# Side-chain requirements of a minibinder for a putative HTH-type transcriptional regulator

The target was a putative helix-turn-helix (HTH) transcriptional regulator from Burkholderiales. The site lay toward the C-terminal end of the sequence used, on two helical segments and the loop between them. The binder was a helical miniprotein of 90 residues.

Target sequence: MKRSTTRSKEATHERIVDAGARLIRRSGYDGVAIADIMKHAGLTHGGFYGHFASREAMLVELADRAGADAIATFLHCAAAVPAEHSLRALLRAYLSKEHVKNPEAGCPIAALGTEMPRQAPAVRRAITRRIKEMIEVVSRQSADWGEPDAHKRALATAATMIGAVIVARAVDEEPLSESMLEAALEHLVCGAD

Starting binder: MTPEEKAERRREIAKEMYLAARDVYRKFMGPSPPDEGFDPDGDISESELLFYGLYHFSELVRNEDYKDTPDVQNLKALFRVLSKRIRALE

This is the structural model for those sequences.
Amino acid sequence: MKRSTTRSKEATHERIVDAGARLIRRSGYDGVAIADIMKHAGLTHGGFYGHFASREAMLVELADRAGADAIATFLHCAAAVPAEHSLRALLRAYLSKEHVKNPEAGCPIAALGTEMPRQAPAVRRAITRRIKEMIEVVSRQSADWGEPDAHKRALATAATMIGAVIVARAVDEEPLSESMLEAALEHLVCGAD
Amino acid sequence: MTPEEKAERRREIAKEMYLAARDVYRKFMGPSPPDEGFDPDGDISESELLFYGLYHFSELVRNEDYKDTPDVQNLKALFRVLSKRIRALE
């Protein structure tokens, strides 16, 4: 005998959101159908409206989850080393061949940023919140966090990290892809103090 | 402290940093459009409070007319103290 509970429904919801957050980063917002997400979660399409009011409501949750997952991943890398090395560790994890080759497990801004202007306002707000959080995560790894120029530097650092991954994914020459990541890393580390 | 208590204390400190920087900014530069509609007493994350707090602080310390005023110098001293407190609660 099978019993549906609040915990069971919540666990199912988390599976859907987890699967969907990976799929949007792999295929894009416009390339992901509700049926595909439900299938990857092991559910029928009909189960969708038990979990979400609309496609837009789902996409809001997916954007938020993708951002949270990416931030947790990069924070984990920063936390694995002494504080004086944490920015370098974060930058190396972000500007990596593994991140380039696995968009579904990485930064949603690098994977989806060019699609955001075309999305509904609520989706854009969810990803904007996560962008601000990523910028602060980067900023807080610097020894000069709380000092005058740290904010502007963090903005530039975030833009450079994201841009480098986007370009590294776009090019069809592996040595150029690797050179893009290394050049960005070297530039940011030399400027980080 | 539990992780939840640390997080709430960090949010309180982030709010203090935001309000201090915003108030000095508004005194010298007028309304602060980047945080229009932002309610620091609402359901707002530590990261958003820090983002706007550091925004206002950065604008003040970069402004040639105001960077050397007692208000901005006091704000620098405050940010130095409070950022260390946040780090101690991580």

All structures described here were computed rather than measured, as was every gain, loss or absence of change in binding. Each step modified the best design so far, termed the incumbent, and was judged against it. Residues numbered up to 90 below belong to the binder, and those with higher numbers to the target.

## Helix 2 and the flanking contacts of helix 3

The first step, E48→K, replaced a helix 2 glutamate that lay against target R129 and formed a salt bridge with K132. Predicted binding by the variant trailed that of the incumbent, and no reliable bound arrangement emerged. A lysine beside two positive target residues was probably repelled.

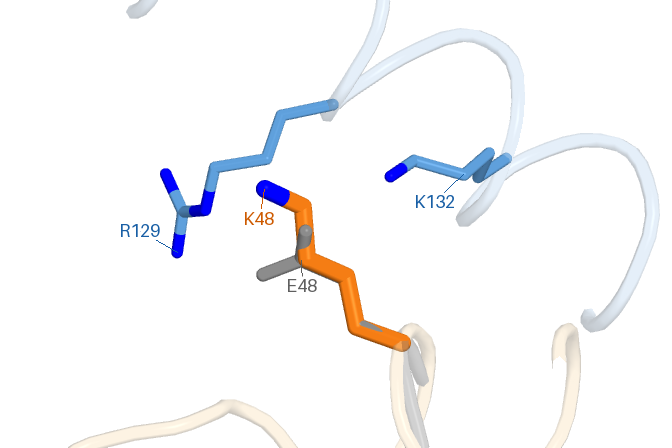
E48→K beside target R129 and K132, overlaid on the earlier design's pose, with the old side chain gray, the new one orange and target residues blue. Here and below, any dashes link polar atoms that lie close in one sampled model; the text goes by what most predictions agree on, which may be fewer bonds.

F51→E exchanged a helix 2 ring that rested among target K132, I135, E136, H151 and L155. Carrying it, the binder was impaired in modelled binding relative to the incumbent and could not be placed with confidence. Burying a charge near I135 and L155 was presumably costly.

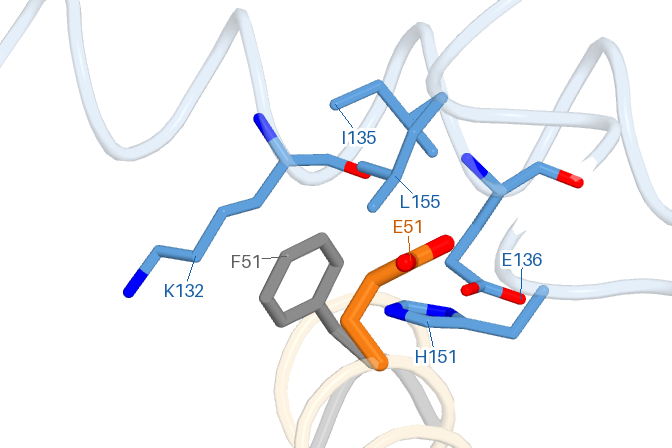
F51→E, overlaid on the earlier design's pose, with target K132, I135, E136, H151 and L155.

In helix 3, R87→H altered an arginine that touched target W145 and hydrogen-bonded to the backbone of R140 and S142. The substitution yielded a binder predicted to be equivalent to the incumbent, and was not kept. Histidine retained only the W145 contact, suggesting that the hydrogen bonds contributed little.

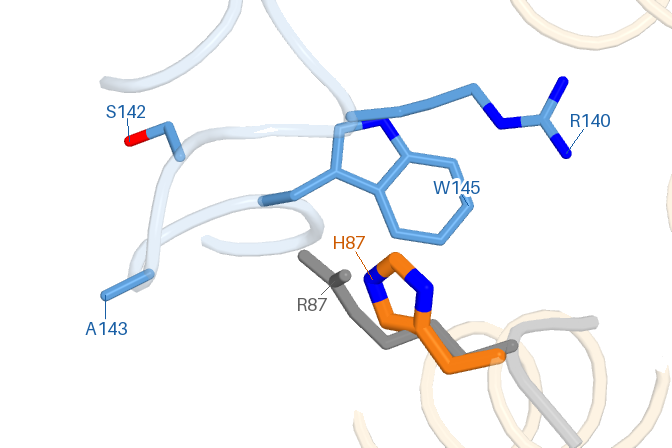
R87→H with target R140, S142, A143 and W145.

F51→N put a small amide in place of the ring that bridged the two target helices. Set against the incumbent, the variant's computed binding was inferior, with no dependable pose. Although neutral, asparagine was probably too short and polar to cover I135 and L155.

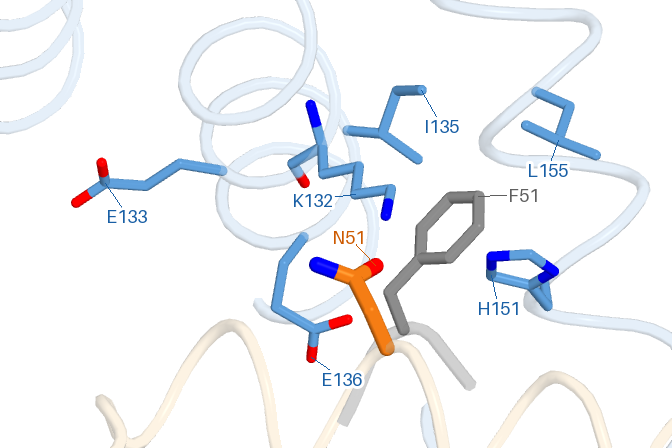
F51→N with target K132, E133, I135, E136, H151 and L155.

I86→M changed a helix 3 residue lying against target W145. Predicted binding resembled that of the incumbent, which stayed in place. Methionine still reached W145, although binder R87 no longer did and binder R80 lost its salt bridge to E147. Either nonpolar side chain appeared adequate beside the indole.

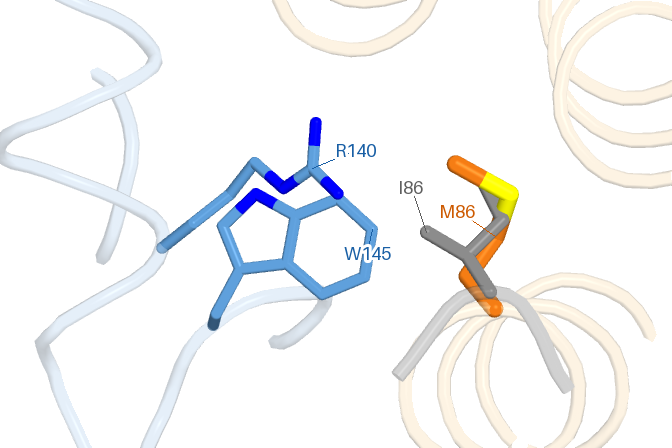
I86→M with target R140 and W145.

F57→K replaced a helix 2 ring that met target E147 and P148. With this lysine, the binder was expected to bind less well than the incumbent, and its placement became uncertain. A long, charged side chain may have been ill suited to the proline surface, but no contacts were available to confirm this.

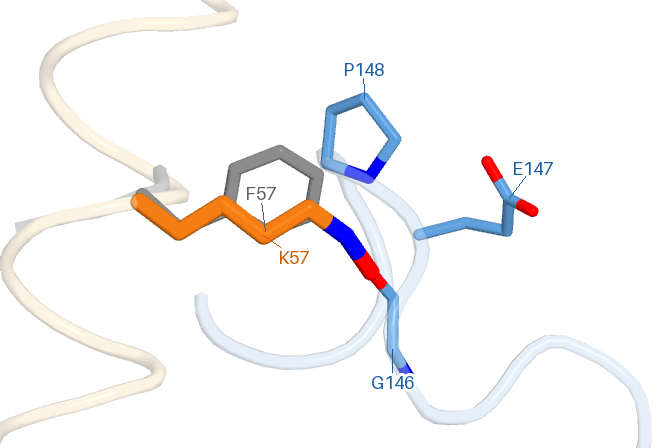
F57→K with target G146, E147 and P148.

Near the start of helix 2, E46→Q neutralized a glutamate that formed a salt bridge with target R140. It yielded a binder computed to match the incumbent and was not adopted. Glutamine only grazed E136 and R140. Hydrogen bonds appeared from binder S47 to E136 and, through backbone, between S83 and W145, while F51 lost contact with L155 and F57 with E147. Binder R10 also no longer lay near the like-charged R140, and these shifts may have offset one another.

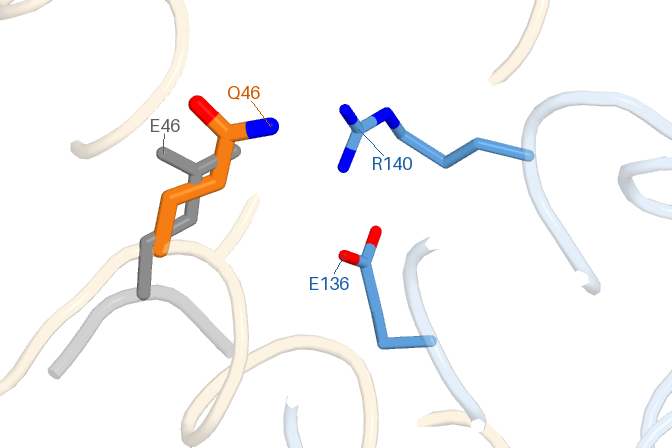
E46→Q with target E136 and R140.

E46→I replaced the same partner of R140 with a branched hydrocarbon. Against the incumbent, predicted binding was about the same, so glutamate remained. Isoleucine made no consistent target contact. Binder Y52 now met K132, F57 lost E147, and R10 again lay clear of R140. Both results at position 46 suggested that its salt bridge was dispensable.

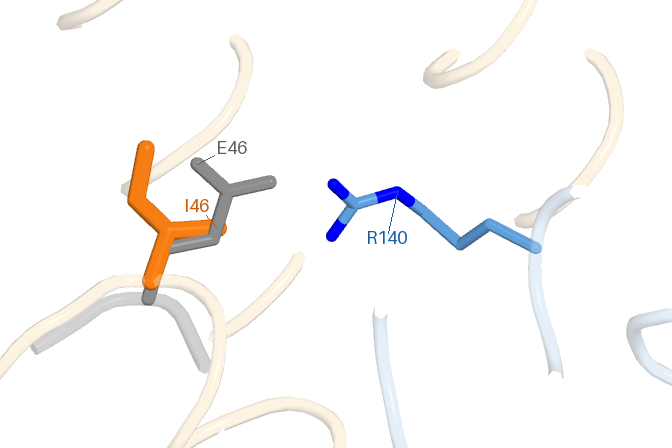
E46→I with target R140.

## The centre of the interface, around target H151

F51→M substituted a flexible, nonpolar chain for the ring contacting target I135, H151, L155 and their neighbours. Modelled binding fell behind that of the incumbent, and no trustworthy complex was obtained. Hydrophobicity alone seemed insufficient, implying a need for the breadth and rigidity of the ring.

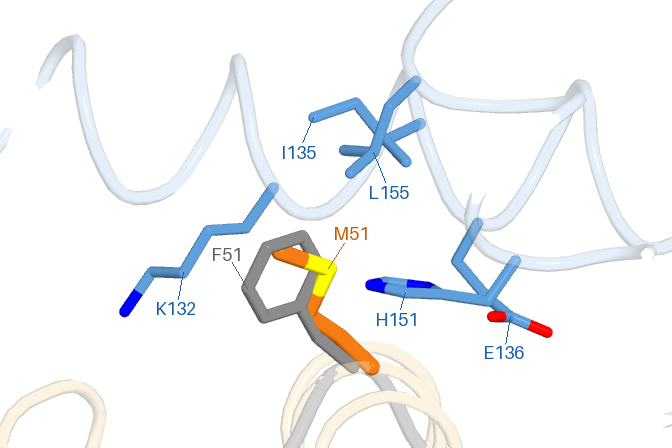
F51→M with target K132, I135, E136, H151 and L155.

One turn along helix 2, Y55→H replaced a tyrosine that only brushed target H151. Carrying histidine, the binder was improved in predicted binding and became the incumbent. H55 both rested against H151 and hydrogen-bonded to it, while binder Y52 gained contact with K132 and L54 with G146. The smaller ring probably positioned a polar atom better and let the helix settle closer.

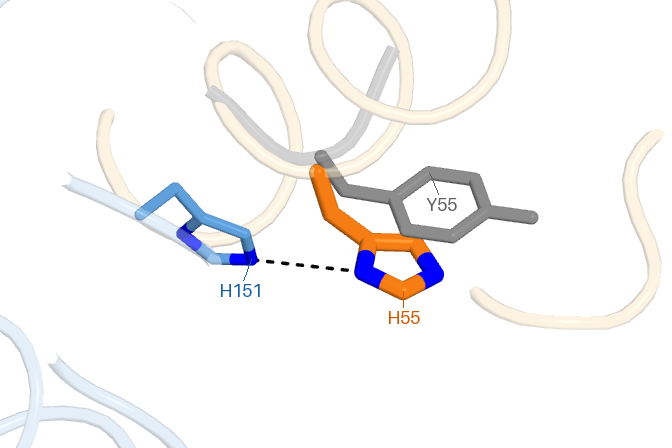
Y55→H with target H151.

On this background, L54→N changed a leucine touching target W145, G146 and H151. It gave a binder of equivalent computed affinity and was not carried forward. Asparagine kept the H151 contact and hydrogen-bonded to E136, and binder L50 gained contact with R140. These gains plausibly balanced the loss of the loop contacts at position 54 and of the H55 hydrogen bond.

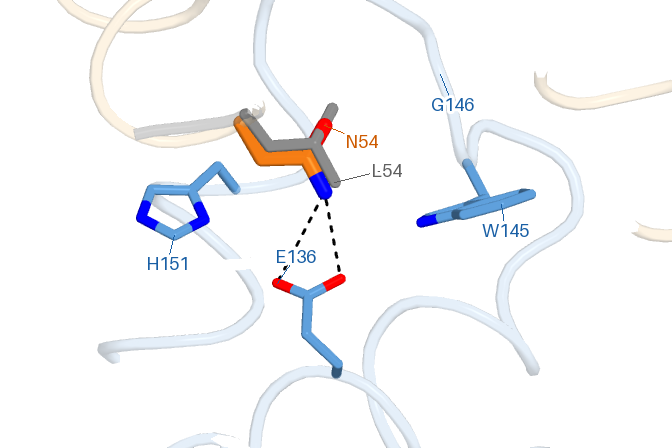
L54→N with target E136, W145, G146 and H151.

F51→L and F57→L were made together, the first ring having touched target K132, I135, H151 and L155, and the second P148. Compared with the incumbent, the variant's predicted binding was inferior. L57 still met P148, but L51 reached only K132 and I135. Binder L54 also lost W145, and H55 lost both interactions with H151. The shorter reach at position 51 was a plausible cause, although this step did not separate the substitutions.

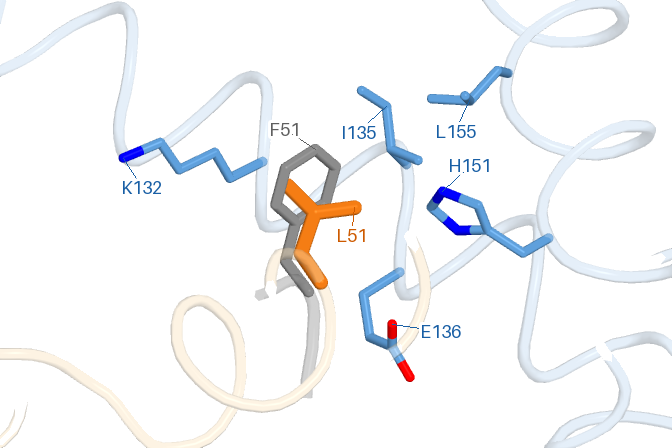
F51→L with target K132, I135, E136, H151 and L155.

## The end of helix 2 facing target P148 and D149

F57→N was paired with R62→H. The phenylalanine had lain against target P148, while the arginine formed a salt bridge with D149 but also pressed against the positive K152. Predicted binding surpassed that of the incumbent, and both substitutions were retained. N57 only skimmed G146 and P148, whereas H62 contacted P148 and K152 and hydrogen-bonded to D149. Binder R80 gained contact with E147, and L50 lost E136. Relief of repulsion from K152 may have helped, but neither substitution could be credited alone.

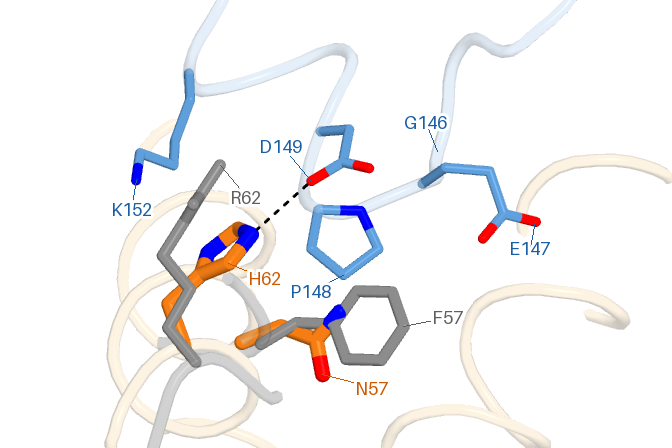
F57→N and R62→H with target G146, E147, P148, D149 and K152.

## The face opposite target R129 to E136

Y52→N replaced a helix 2 tyrosine that lay against target K132 and hydrogen-bonded to it. Carrying asparagine, the binder was greatly improved in modelled binding and became the incumbent. N52 kept the hydrogen bond without the packing. A compact side chain may have been easier to accommodate, but the contacts did not explain so large a gain.

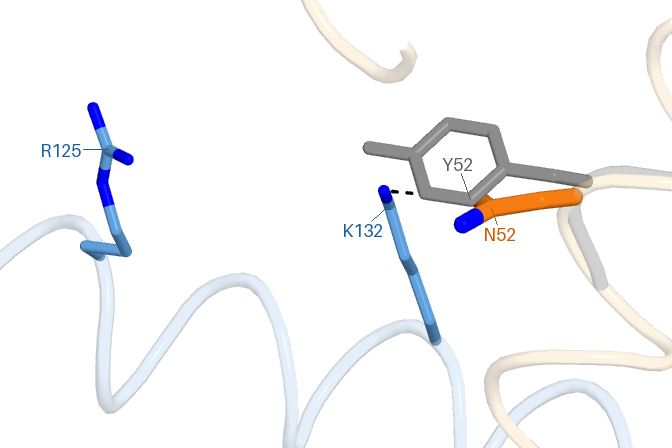
Y52→N with target R125 and K132.

E48→L removed the glutamate that touched target R129 and paired with K132, and which in this incumbent also lay near the negative E133. The substitution yielded a binder predicted to be tighter, and was kept. Leucine lay against both R129 and K132, and binder E36, in a loop, gained a backbone hydrogen bond with R129. A neutral side chain could probably use the hydrocarbon stems of these basic residues while avoiding the repulsion that either glutamate or lysine would meet.

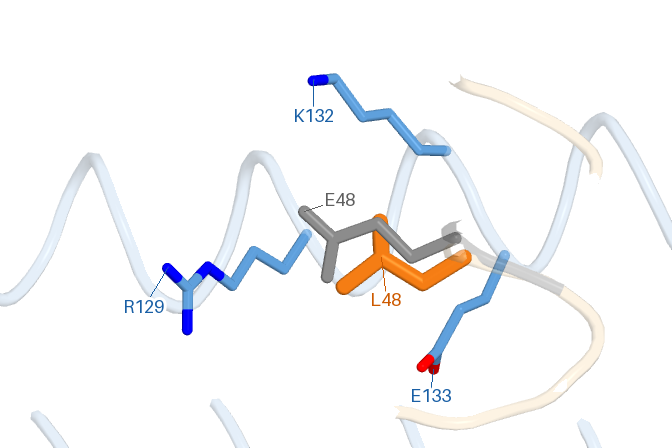
E48→L with target R129, K132 and E133.

F51→V shortened the side chain seated among target K132, I135, H151 and L155. Set against the incumbent, the variant's computed binding was far inferior, and no credible docked structure resulted. Valine presumably could not span the two target helices, and its branching is also less favourable within a helix.

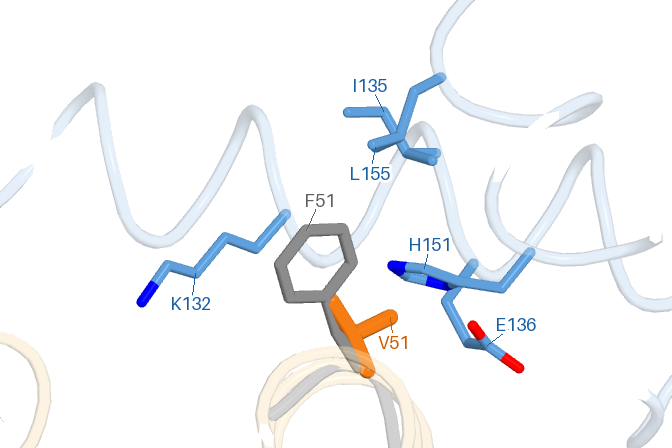
F51→V, overlaid on the earlier design's pose, with target K132, I135, E136, H151 and L155.

S47→T added a methyl group to a helix 2 serine touching target E133 and E136. Expected binding resembled that of the incumbent, so serine stayed. Threonine made the same contacts and binder F51 regained E136, suggesting that the extra bulk was tolerated but added little.

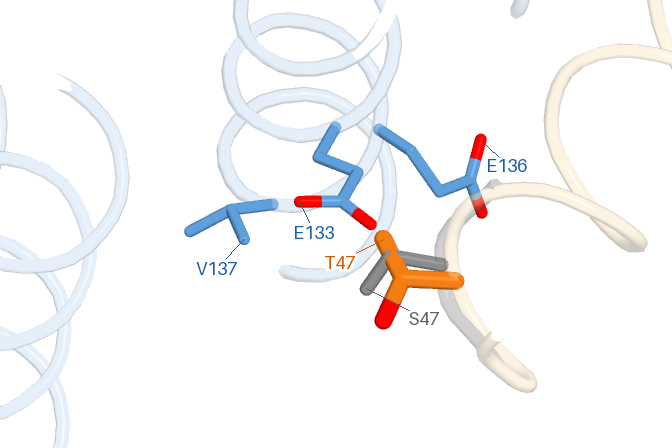
S47→T with target E133, E136 and V137.

## The interface as a whole

The best design carried E48→L, Y52→N, Y55→H, F57→N and R62→H. Its interface was modelled with confidence, and its predicted binding was far better than that of the starting binder.

Final binder: MTPEEKAERRREIAKEMYLAARDVYRKFMGPSPPDEGFDPDGDISESLLLFNGLHHNSELVHNEDYKDTPDVQNLKALFRVLSKRIRALE

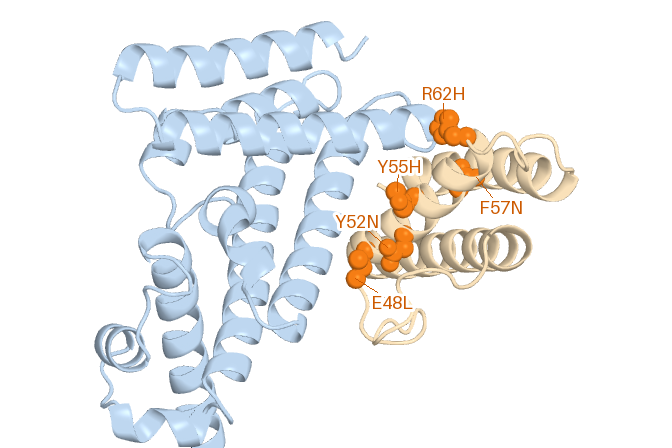
The final complex, with the target pale blue, the binder pale orange and side chains differing from the start as orange spheres.

For this target, the predictions favoured a helix anchored by phenylalanine at binder position 51, spanning target K132, I135, H151 and L155. Around it they favoured leucine at 48 against R129 and K132, a compact hydrogen-bonding asparagine at 52 for K132, and histidine at 55 for H151. Near P148 and D149, asparagine at 57 and histidine at 62 were favoured as a pair. Binder L50, L54, S83, I86 and R87 surrounded target W145, although the alternatives tried at 54, 86 and 87, like those at 46 and 47, made little difference. The predictions argued against smaller, non-aromatic or polar residues at 51 and against lysine at 48 or 57. Despite the many charges on this site, they did not require salt bridges from positions 46, 48 or 62.